This site posed a problem of mixed chemistry: its many acidic side chains lay among arginines and exposed tryptophans, so a binder had to accommodate both charges as well as nonpolar surface. The target was a Burkholderiaceae protein, immunity protein 8 of a polymorphic toxin system, and the binder was a nanobody, numbered sequentially along its chain. All structures and binding effects here were computed, not measured.

Target sequence: MKAEIKSLHSLQLEDRLINYQPDDVSNFGTWIRAHIGPQGEAGSEAFDIEVCTPDWLKSQCAIEGPMWGRHMLIVEAYDYEAIKAVIERYVATCHGDDWAVIAAKLSRMGAWEFEDYQGR

Starting nanobody: EVQLVESGGGLVEAGGSLRLSCVASGLTFLLQAMAWFRQVPGQEREFVSHIWRSGVEIYYADSVKGRFTISRDNAKNAMYLQMNELKPDDTAVYYCAASRRPLPYAMWRRANLFWGQGTQVTVSS

Folding the sequences together gives this model.
């Protein structure tokens, strides 16, 4: 079983990521929602990635103090196609016998909507 | 520095309603997201709902969806939780939390947050 990106969204716009543009491509931080599911099947689960730049992180650390770097994709500048390609490349390495195995691997990249969820 | 003060808790019969308030003071322009949590003694704090400052994202835990409504008034630096159709299982201390950054719901448990002191909600059968 392999994973496939079904769509990418901007949490700030509540729309497709392709429509998002930061005010400053070299100084931004924003959450992206990746809908990822089994290749060739309907359905997906959400994995959230904070895409940001070093200058933005420096500013955030100055305000908040130390920050854990979980689920971050650090880039020099905002470029939709470059960001999409990096996410696609990682997702392509996530394979396993069932979805639970794949979702656990994907949760290393993005904050999984069912992370730490107990029971259904 | 930011301070959060909850109010509006109390005792109510099952099926009833309460409205919680959280008022922020201090450097409130730093707050980009606010949330409600609740805690039953001996359990971890449970995420209830969040609202971003921009109004772009609102989220509810499955256990409260359709019964609770979160809102905010940025002019008053306040957040509200309207709780309808209350159940005994909703009995808890309700906490206001706030973040300098917009957060997806999965990240609230792991973020550096400002916290209120809590307000008790008790739902009798």
């Amino acid at each position: 079983m392999k994973a496939e990106i079904k769509s990418l969204h901007s949490l700030q716009l509540e729309d497709r990521l392709i429509n998002y543009q930061p005010d400053d491509v070299s100084n931004f931080g924003t959450w992206i929602r990746a809908h990822i599911g089994p290749q060739g099947e309907a359905g997906s689960e959400a994995f959230d990635i904070e895409v940001c730049t070093p200058d933005w992180l420096k500013s955030q650390c100055a305000i908040e103090g130390p920050m854990w770097g979980r689920h971050m994709l650090i880039v020099e500048a905002y470029d939709y196609e470059a960001i999409k390609a990096v996410i696609e490349r990682y997702v392509a390495t996530c394979h396993g016998d069932d979805w639970a195995v794949i979702a656990a691997k994907l949760s290393r990249m993005g904050a999984w909507e069912f992370e730490d969820y107990q029971g259904r | 520095e930011v301070q959060l003060v909850e109010s509006g808790g109390g005792l109510v019969e099952a099926g009833g309603s309460l409205r919680l308030s959280c008022v922020a003071s201090g450097l409130t322009f730093l707050l980009q997201a606010m949330a409600w949590f609740r805690q039953v003694p001996g359990q971890e704090r449970e995420f209830v709902s969040h609202i971003w400052r921009s109004g772009v994202e609102i989220y509810y835990a499955d256990s409260v969806k359709g019964r609770f409504t979160i809102s905010r008034d940025n002019a008053k630096n306040a957040m509200y939780l309207q709780m309808n159709e209350l159940k005994p299982d909703d009995t808890a201390v309700y906490y206001c939390a706030a973040s300098r950054r917009p957060l997806p719901y999965a990240m609230w448990r792991r973020a550096n947050l400002f916290w209120g002191q809590g307000t008790q909600v008790t739902v009798s059968s």

Each variant was compared with the template, the best design up to that point. All changes were in the nanobody.

## Variant 1: CDR3

In p.Arg100Lys/p.Leu103Ile/p.Pro104Ile/p.Arg110Ser, Arg100 had touched target Glu64, Pro104 target Trp31 and Asp48, and Arg110 target Arg70 and Glu115. Leu103 had no steady partner. The variant was predicted to bind worse. It could not be placed reliably, which left the cause unresolved.

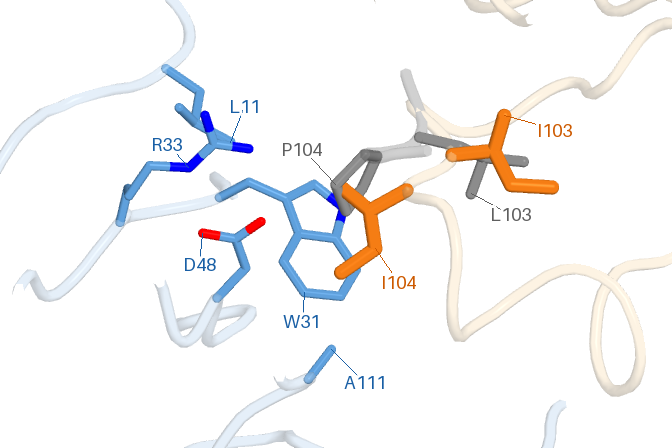
Close-up of p.Leu103Ile/p.Pro104Ile near target Trp31 and Asp48, with old side chains gray, new ones orange and target residues blue. In every panel, a dashed line is a polar contact in that particular model; the text goes by what most predictions agree on, which may be fewer bonds.

## Variant 2: CDR2 and CDR3

Before p.Glu57Tyr/p.Pro102Lys/p.Pro104Ser/p.Asn112Asp, Glu57 formed a salt bridge with target Arg33, both prolines contacted target Trp31, and Asn112 grazed target Glu64. A large predicted loss followed, with no dependable binding pose. Removing both prolines may have loosened CDR3.

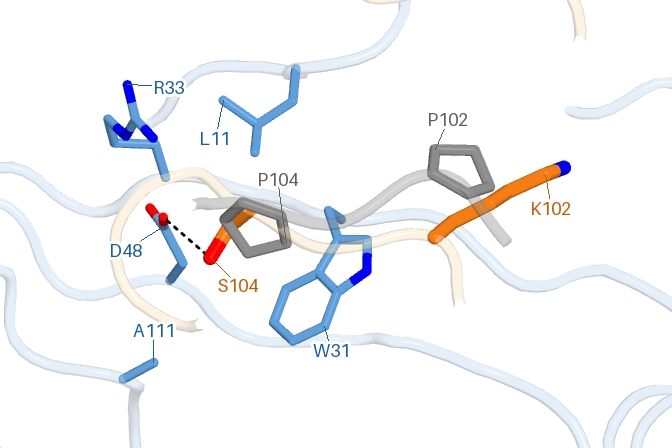
Close-up of p.Pro102Lys/p.Pro104Ser near target Trp31 and Asp48.

## Variant 3: CDR2 and CDR3

The changes p.Val56Ala/p.Arg101Val/p.Tyr105Gln/p.Arg110Tyr replaced Val56 beside target Glu14, Tyr105 beside target Glu113, and arginines that paired with target Glu50, Glu64 and Glu115. Predicted affinity decreased sharply. The placement was uncertain, though removing two positive charges from an acidic site plausibly contributed.

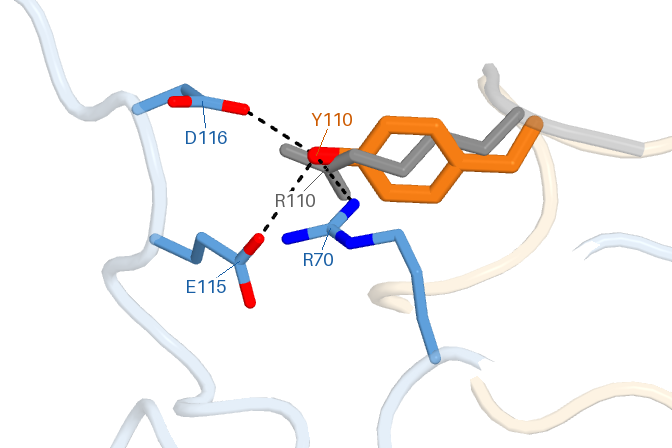
Close-up of p.Arg110Tyr with target Arg70, Glu115 and Asp116.

## Variant 4: position 57

The change p.Glu57Lys reversed the charge that paired with target Arg33. It was predicted to be tolerated, and the template stayed. Lys57 only brushed target Glu14, suggesting that the salt bridge had contributed little.

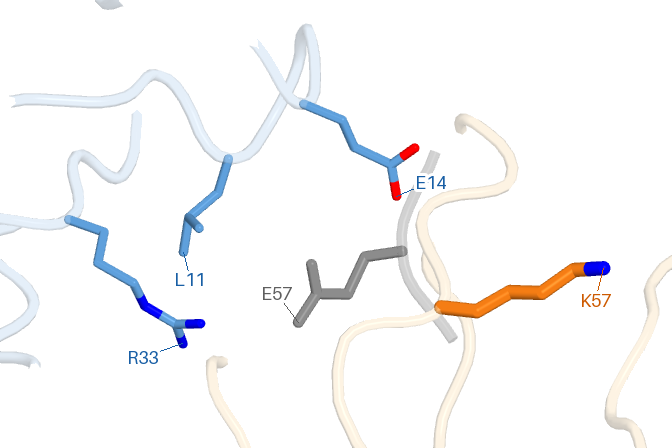
Close-up of p.Glu57Lys with target Leu11, Glu14 and Arg33.

## Variant 5: position 100

With p.Arg100Phe, an aromatic ring replaced an arginine that had rested against target Glu64. The variant was predicted to bind better and became the template. Phe100 packed on Ile63 and Glu64 of a target helix, and its backbone hydrogen-bonded to target Gln60. The ring probably covered the helix's nonpolar surface better than arginine had. The gain came even though binder Glu57 lost its salt bridge.

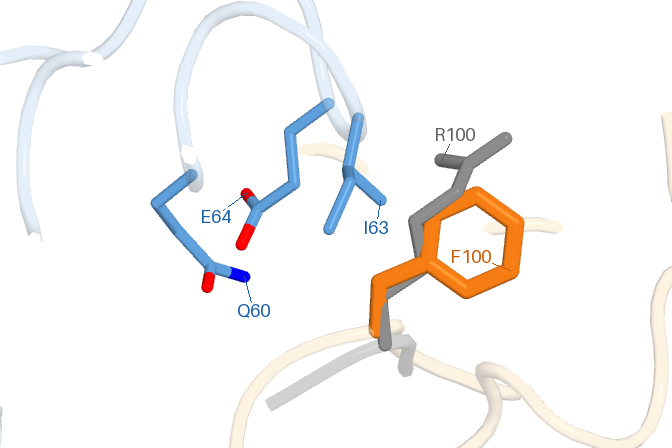
Close-up of p.Arg100Phe with target Gln60, Ile63 and Glu64.

## Variant 6: CDR2 and CDR3

In p.Val56Leu/p.Pro102Ala/p.Arg110Phe/p.Ala111Gly, Val56 had packed on target Glu14, the Pro102 backbone had bonded to target Trp31, and binder Ala111 had no steady contact. Arg110 had paired with target Glu115 and Asp116 while lying close to the like-charged target Arg70. The result was a large predicted gain, and all four changes were carried forward.

The pose shifted. Leu56 and Ala102 kept their predecessors' contacts, Gly111 made no steady ones, and Phe110 packed on target Trp68 and Arg70. Binder Arg109 now paired with target Asp116, Met107 reached target Arg70, and Glu57 regained its bridge, while Arg101 left target Trp56. Exchanging charge repulsion for aromatic packing was a plausible benefit, but no change was tested alone.

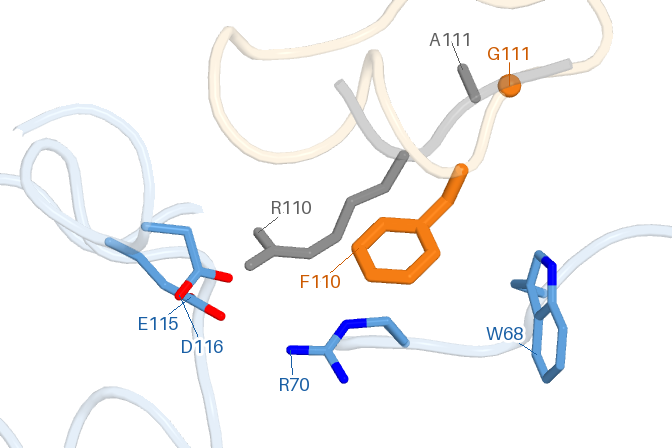
Close-up of p.Arg110Phe/p.Ala111Gly with target Trp68, Arg70, Glu115 and Asp116.

## Variant 7: CDR2 and CDR3

Next came p.Leu56Thr/p.Met107Arg/p.Arg109Tyr/p.Phe110Leu. On the target, Leu56 had touched Glu14, Met107 Trp31 and Arg70, Arg109 Asp116, and Phe110 Trp68 and Arg70. The variant was far inferior by the score. In a shifted pose, Thr56 bonded to the backbone of target Leu11 and Arg107 paired with target Glu115, but Tyr109 made only glancing contact and Leu110 kept just target Trp68. The new polar bonds apparently could not replace the lost packing and the Asp116 bridge.

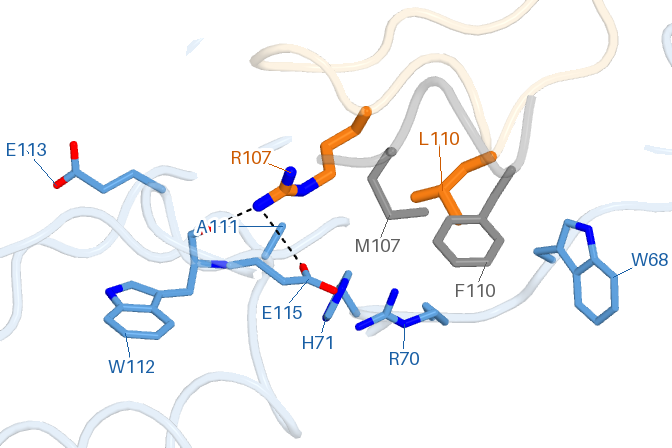
Close-up of p.Met107Arg/p.Phe110Leu with target Trp68, Arg70 and Glu115.

## Variant 8: position 58

The change p.Ile58Thr altered a CDR2 residue with no steady target contact. Predicted affinity was essentially unchanged, and the template was retained. Thr58 likewise had no partner, which probably explained the indifference.

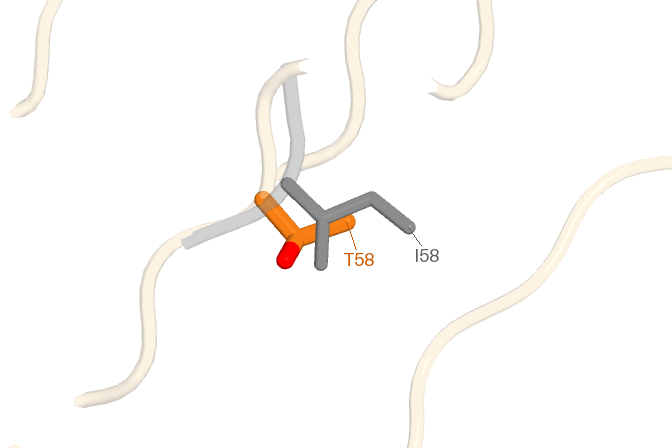
Close-up of p.Ile58Thr, with no target residue near enough to draw.

## Variant 9: CDR2 and CDR3

The set p.Trp52Met/p.Arg101His/p.Pro104Asn/p.Phe110Asp removed Arg101's bridge to target Glu50, along with packing by Trp52 on target Leu11 and Trp31, Pro104 on target Trp31 and Asp48, and Phe110 on target Trp68 and Arg70. It was predicted to be highly damaging. No trustworthy pose emerged, perhaps because so many anchors went at once.

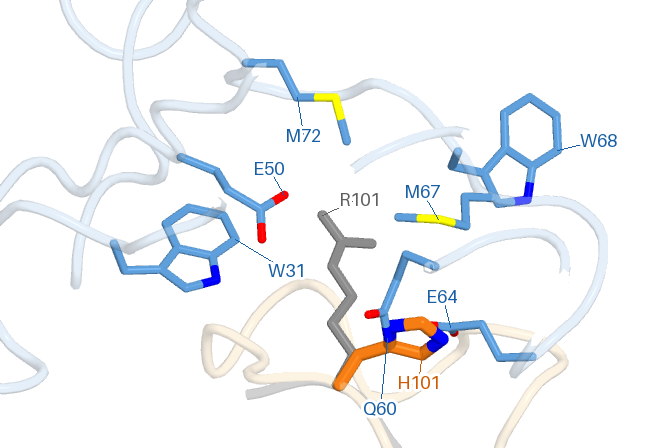
Close-up of p.Arg101His, laid onto the template's pose, with target Glu50, Glu64 and Met67.

## Variant 10: position 100

The change p.Phe100Trp enlarged the ring lying on target Ile63 and Glu64. Predicted affinity decreased. Trp100 kept that packing but lacked the backbone hydrogen bond to target Gln60, so the larger ring may have displaced the main chain.

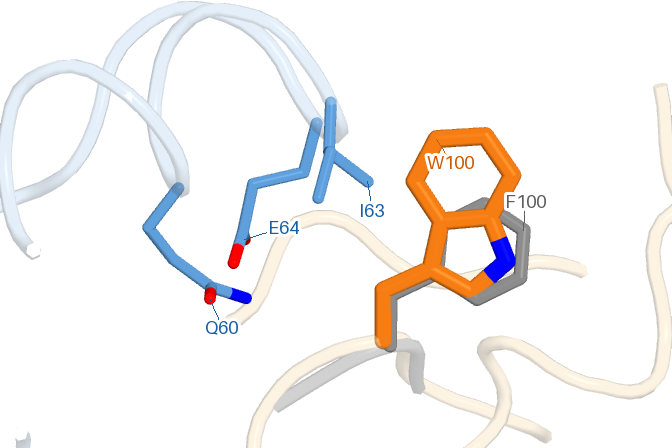
Close-up of p.Phe100Trp with target Gln60, Ile63 and Glu64.

## Variant 11: position 102

In p.Ala102Ile, the original alanine had bonded to target Trp31 through its backbone. This variant was predicted to bind worse. Ile102 kept the bond and added packing on Trp31, so the contacts did not explain the loss. A branched side chain may have strained the loop.

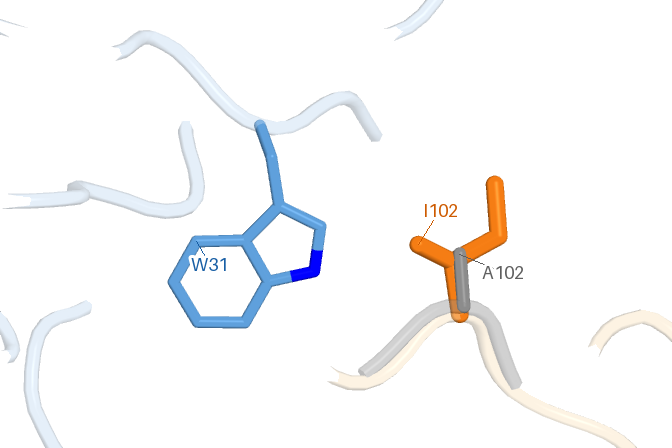
Close-up of p.Ala102Ile with target Trp31.

## Variant 12: CDR2 and CDR3

Before p.Leu56Phe/p.Tyr105Leu/p.Ala106Gln/p.Asn112Phe, Leu56 touched target Glu14, Tyr105 packed on target Tyr117, Ala106 skimmed target Ala111, Trp112 and Glu115, and Asn112 hydrogen-bonded to target Glu64 and Pro66. The predicted loss was large, and the pose unreliable. Phenylalanine could not have supplied the asparagine's side-chain bonds, one of several possible causes.

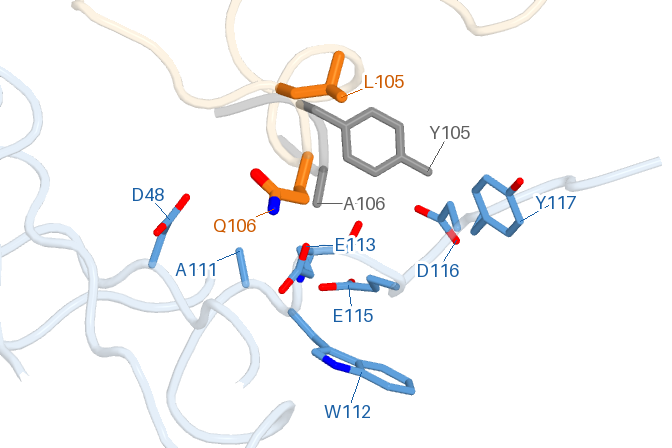
Close-up of p.Tyr105Leu/p.Ala106Gln with target Trp112, Glu115 and Tyr117.

## Variant 13: CDR2 and position 100

In p.Trp52Leu/p.Leu56Trp/p.Glu57Tyr/p.Phe100Leu, the old residues had met the target at Leu11 and Trp31, at Glu14, at Arg33, and along the Gln60–Glu64 helix, respectively. The variant was predicted to bind much worse. Trp56 and Leu100 preserved the earlier contacts, and Tyr57 traded the salt bridge for bonds to the backbone of target Ser10 and Leu13. Leu52 no longer reached Trp31, a possible cause that was not isolated.

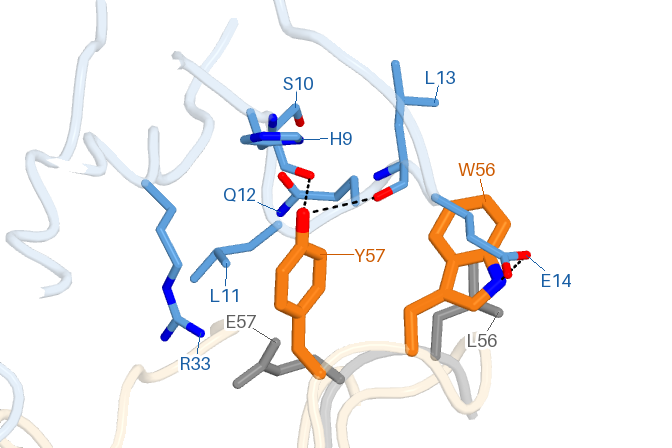
Close-up of p.Leu56Trp/p.Glu57Tyr with target Ser10, Leu13, Glu14 and Arg33.

## Variant 14: position 106

The change p.Ala106Tyr put a large ring where alanine had lightly touched target Ala111, Trp112 and Glu115. Predicted affinity decreased steeply. Tyr106 bonded to target Asp48 and packed on target Ala111, but binder Pro104 lost target Asp48, Met107 lost target Arg70, and Glu57 lost its bridge. The ring seemed to make its contacts by crowding out others.

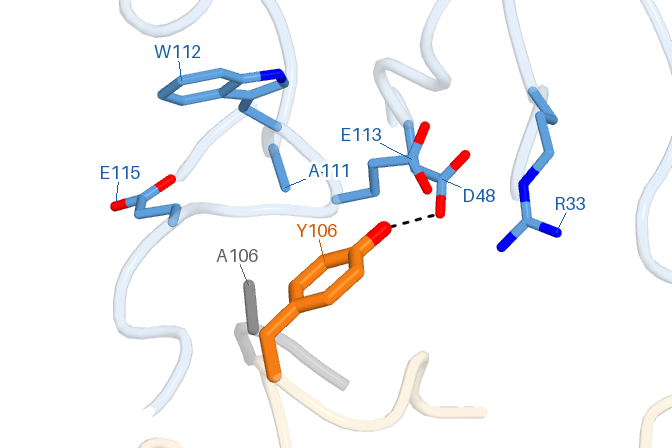
Close-up of p.Ala106Tyr with target Asp48, Ala111 and Trp112.

## Variant 15: CDR3

The changes p.Phe100Met/p.Ala102Phe/p.Pro104Phe/p.Tyr105Ser affected Phe100 on the target helix, Ala102 and Pro104 at target Trp31, and Tyr105 on target Tyr117. They were predicted to be very damaging. The binding mode was uncertain, though two added rings near Trp31 might have been too bulky.

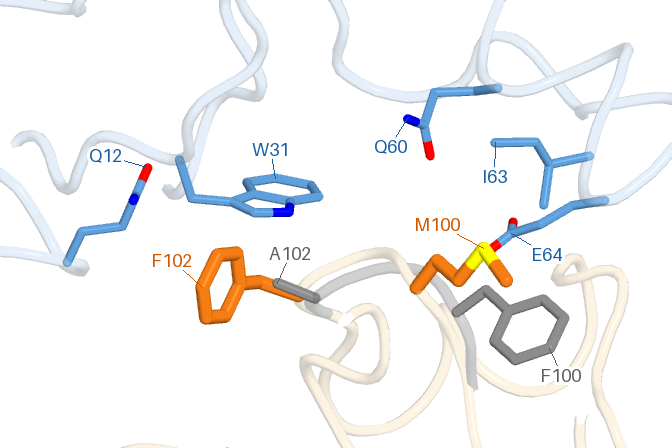
Close-up of p.Phe100Met/p.Ala102Phe with target Trp31, Ile63 and Glu64.

## Variant 16: position 107

With p.Met107Phe, a rigid ring replaced the flexible chain packed on target Trp31 and Arg70. The variant was far inferior by the score. Phe107 kept both partners and added target His71 and Ala111, while binder Glu57 lost its bridge. These contacts hardly explained so large a drop, but methionine may have fitted the space with less strain.

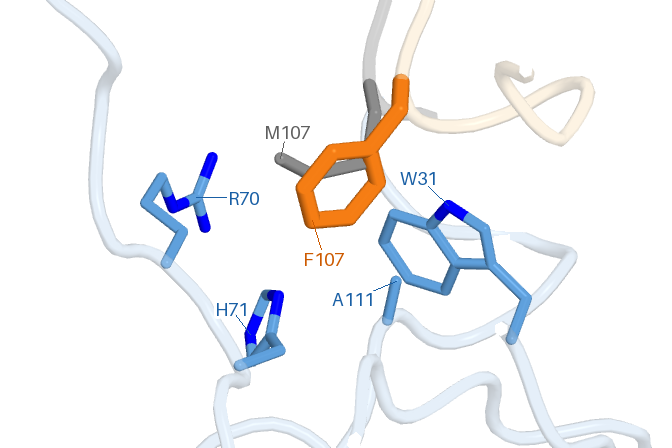
Close-up of p.Met107Phe with target Trp31, Arg70, His71 and Ala111.

## Variant 17: CDR2 and position 112

In p.Trp52Met/p.Leu56Lys/p.Glu57Gln/p.Asn112Arg, Trp52 had covered target Leu11 and Trp31, Leu56 had touched target Glu14, Glu57 had paired with target Arg33, and Asn112 had bonded to target Glu64 and Pro66. A large predicted loss resulted. Met52 had no steady contact, Lys56 only grazed Glu14, Gln57 turned to Leu11 and Glu14, and Arg112 kept Glu64 but not Pro66. Binder Phe100 and Met107 also lost some packing, so the damage was probably shared.

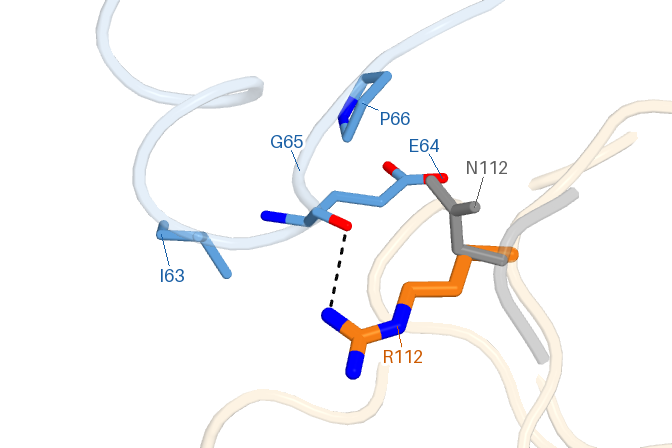
Close-up of p.Asn112Arg with target Glu64, Gly65 and Pro66.

## What the predictions favored

The best design overall was variant 6, carrying p.Val56Leu/p.Arg100Phe/p.Pro102Ala/p.Arg110Phe/p.Ala111Gly. It was predicted to bind far better than the starting nanobody, with moderate confidence in the modelled interface.

Final nanobody: EVQLVESGGGLVEAGGSLRLSCVASGLTFLLQAMAWFRQVPGQEREFVSHIWRSGLEIYYADSVKGRFTISRDNAKNAMYLQMNELKPDDTAVYYCAASFRALPYAMWRFGNLFWGQGTQVTVSS

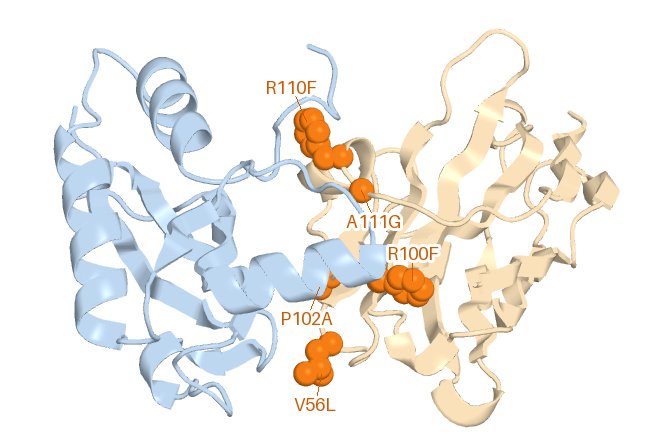
The final complex, with the target pale blue, the binder pale orange and side chains that differ from the start as orange spheres.

The predictions favored well-fitted nonpolar side chains despite the site's acidity. Binder Trp52, Pro104 and Met107 packed around target Trp31, Phe100 covered the helix at target Ile63, and Phe110 lay on target Trp68 and Arg70. Leu56 and Tyr105 added packing on target Glu14 and Tyr117. The polar anchors were Arg101 to target Glu50, Arg109 to target Asp116, and Asn112 to target Glu64 and Pro66, although none was tested alone.

Single changes gave the clearest guidance, favoring phenylalanine over arginine or tryptophan at binder position 100, small residues at 102 and 106, and methionine over phenylalanine at 107. Positions 57 and 58 appeared more forgiving. The main thing to avoid was extra bulk in CDR3, which lowered predicted affinity even where it added contacts.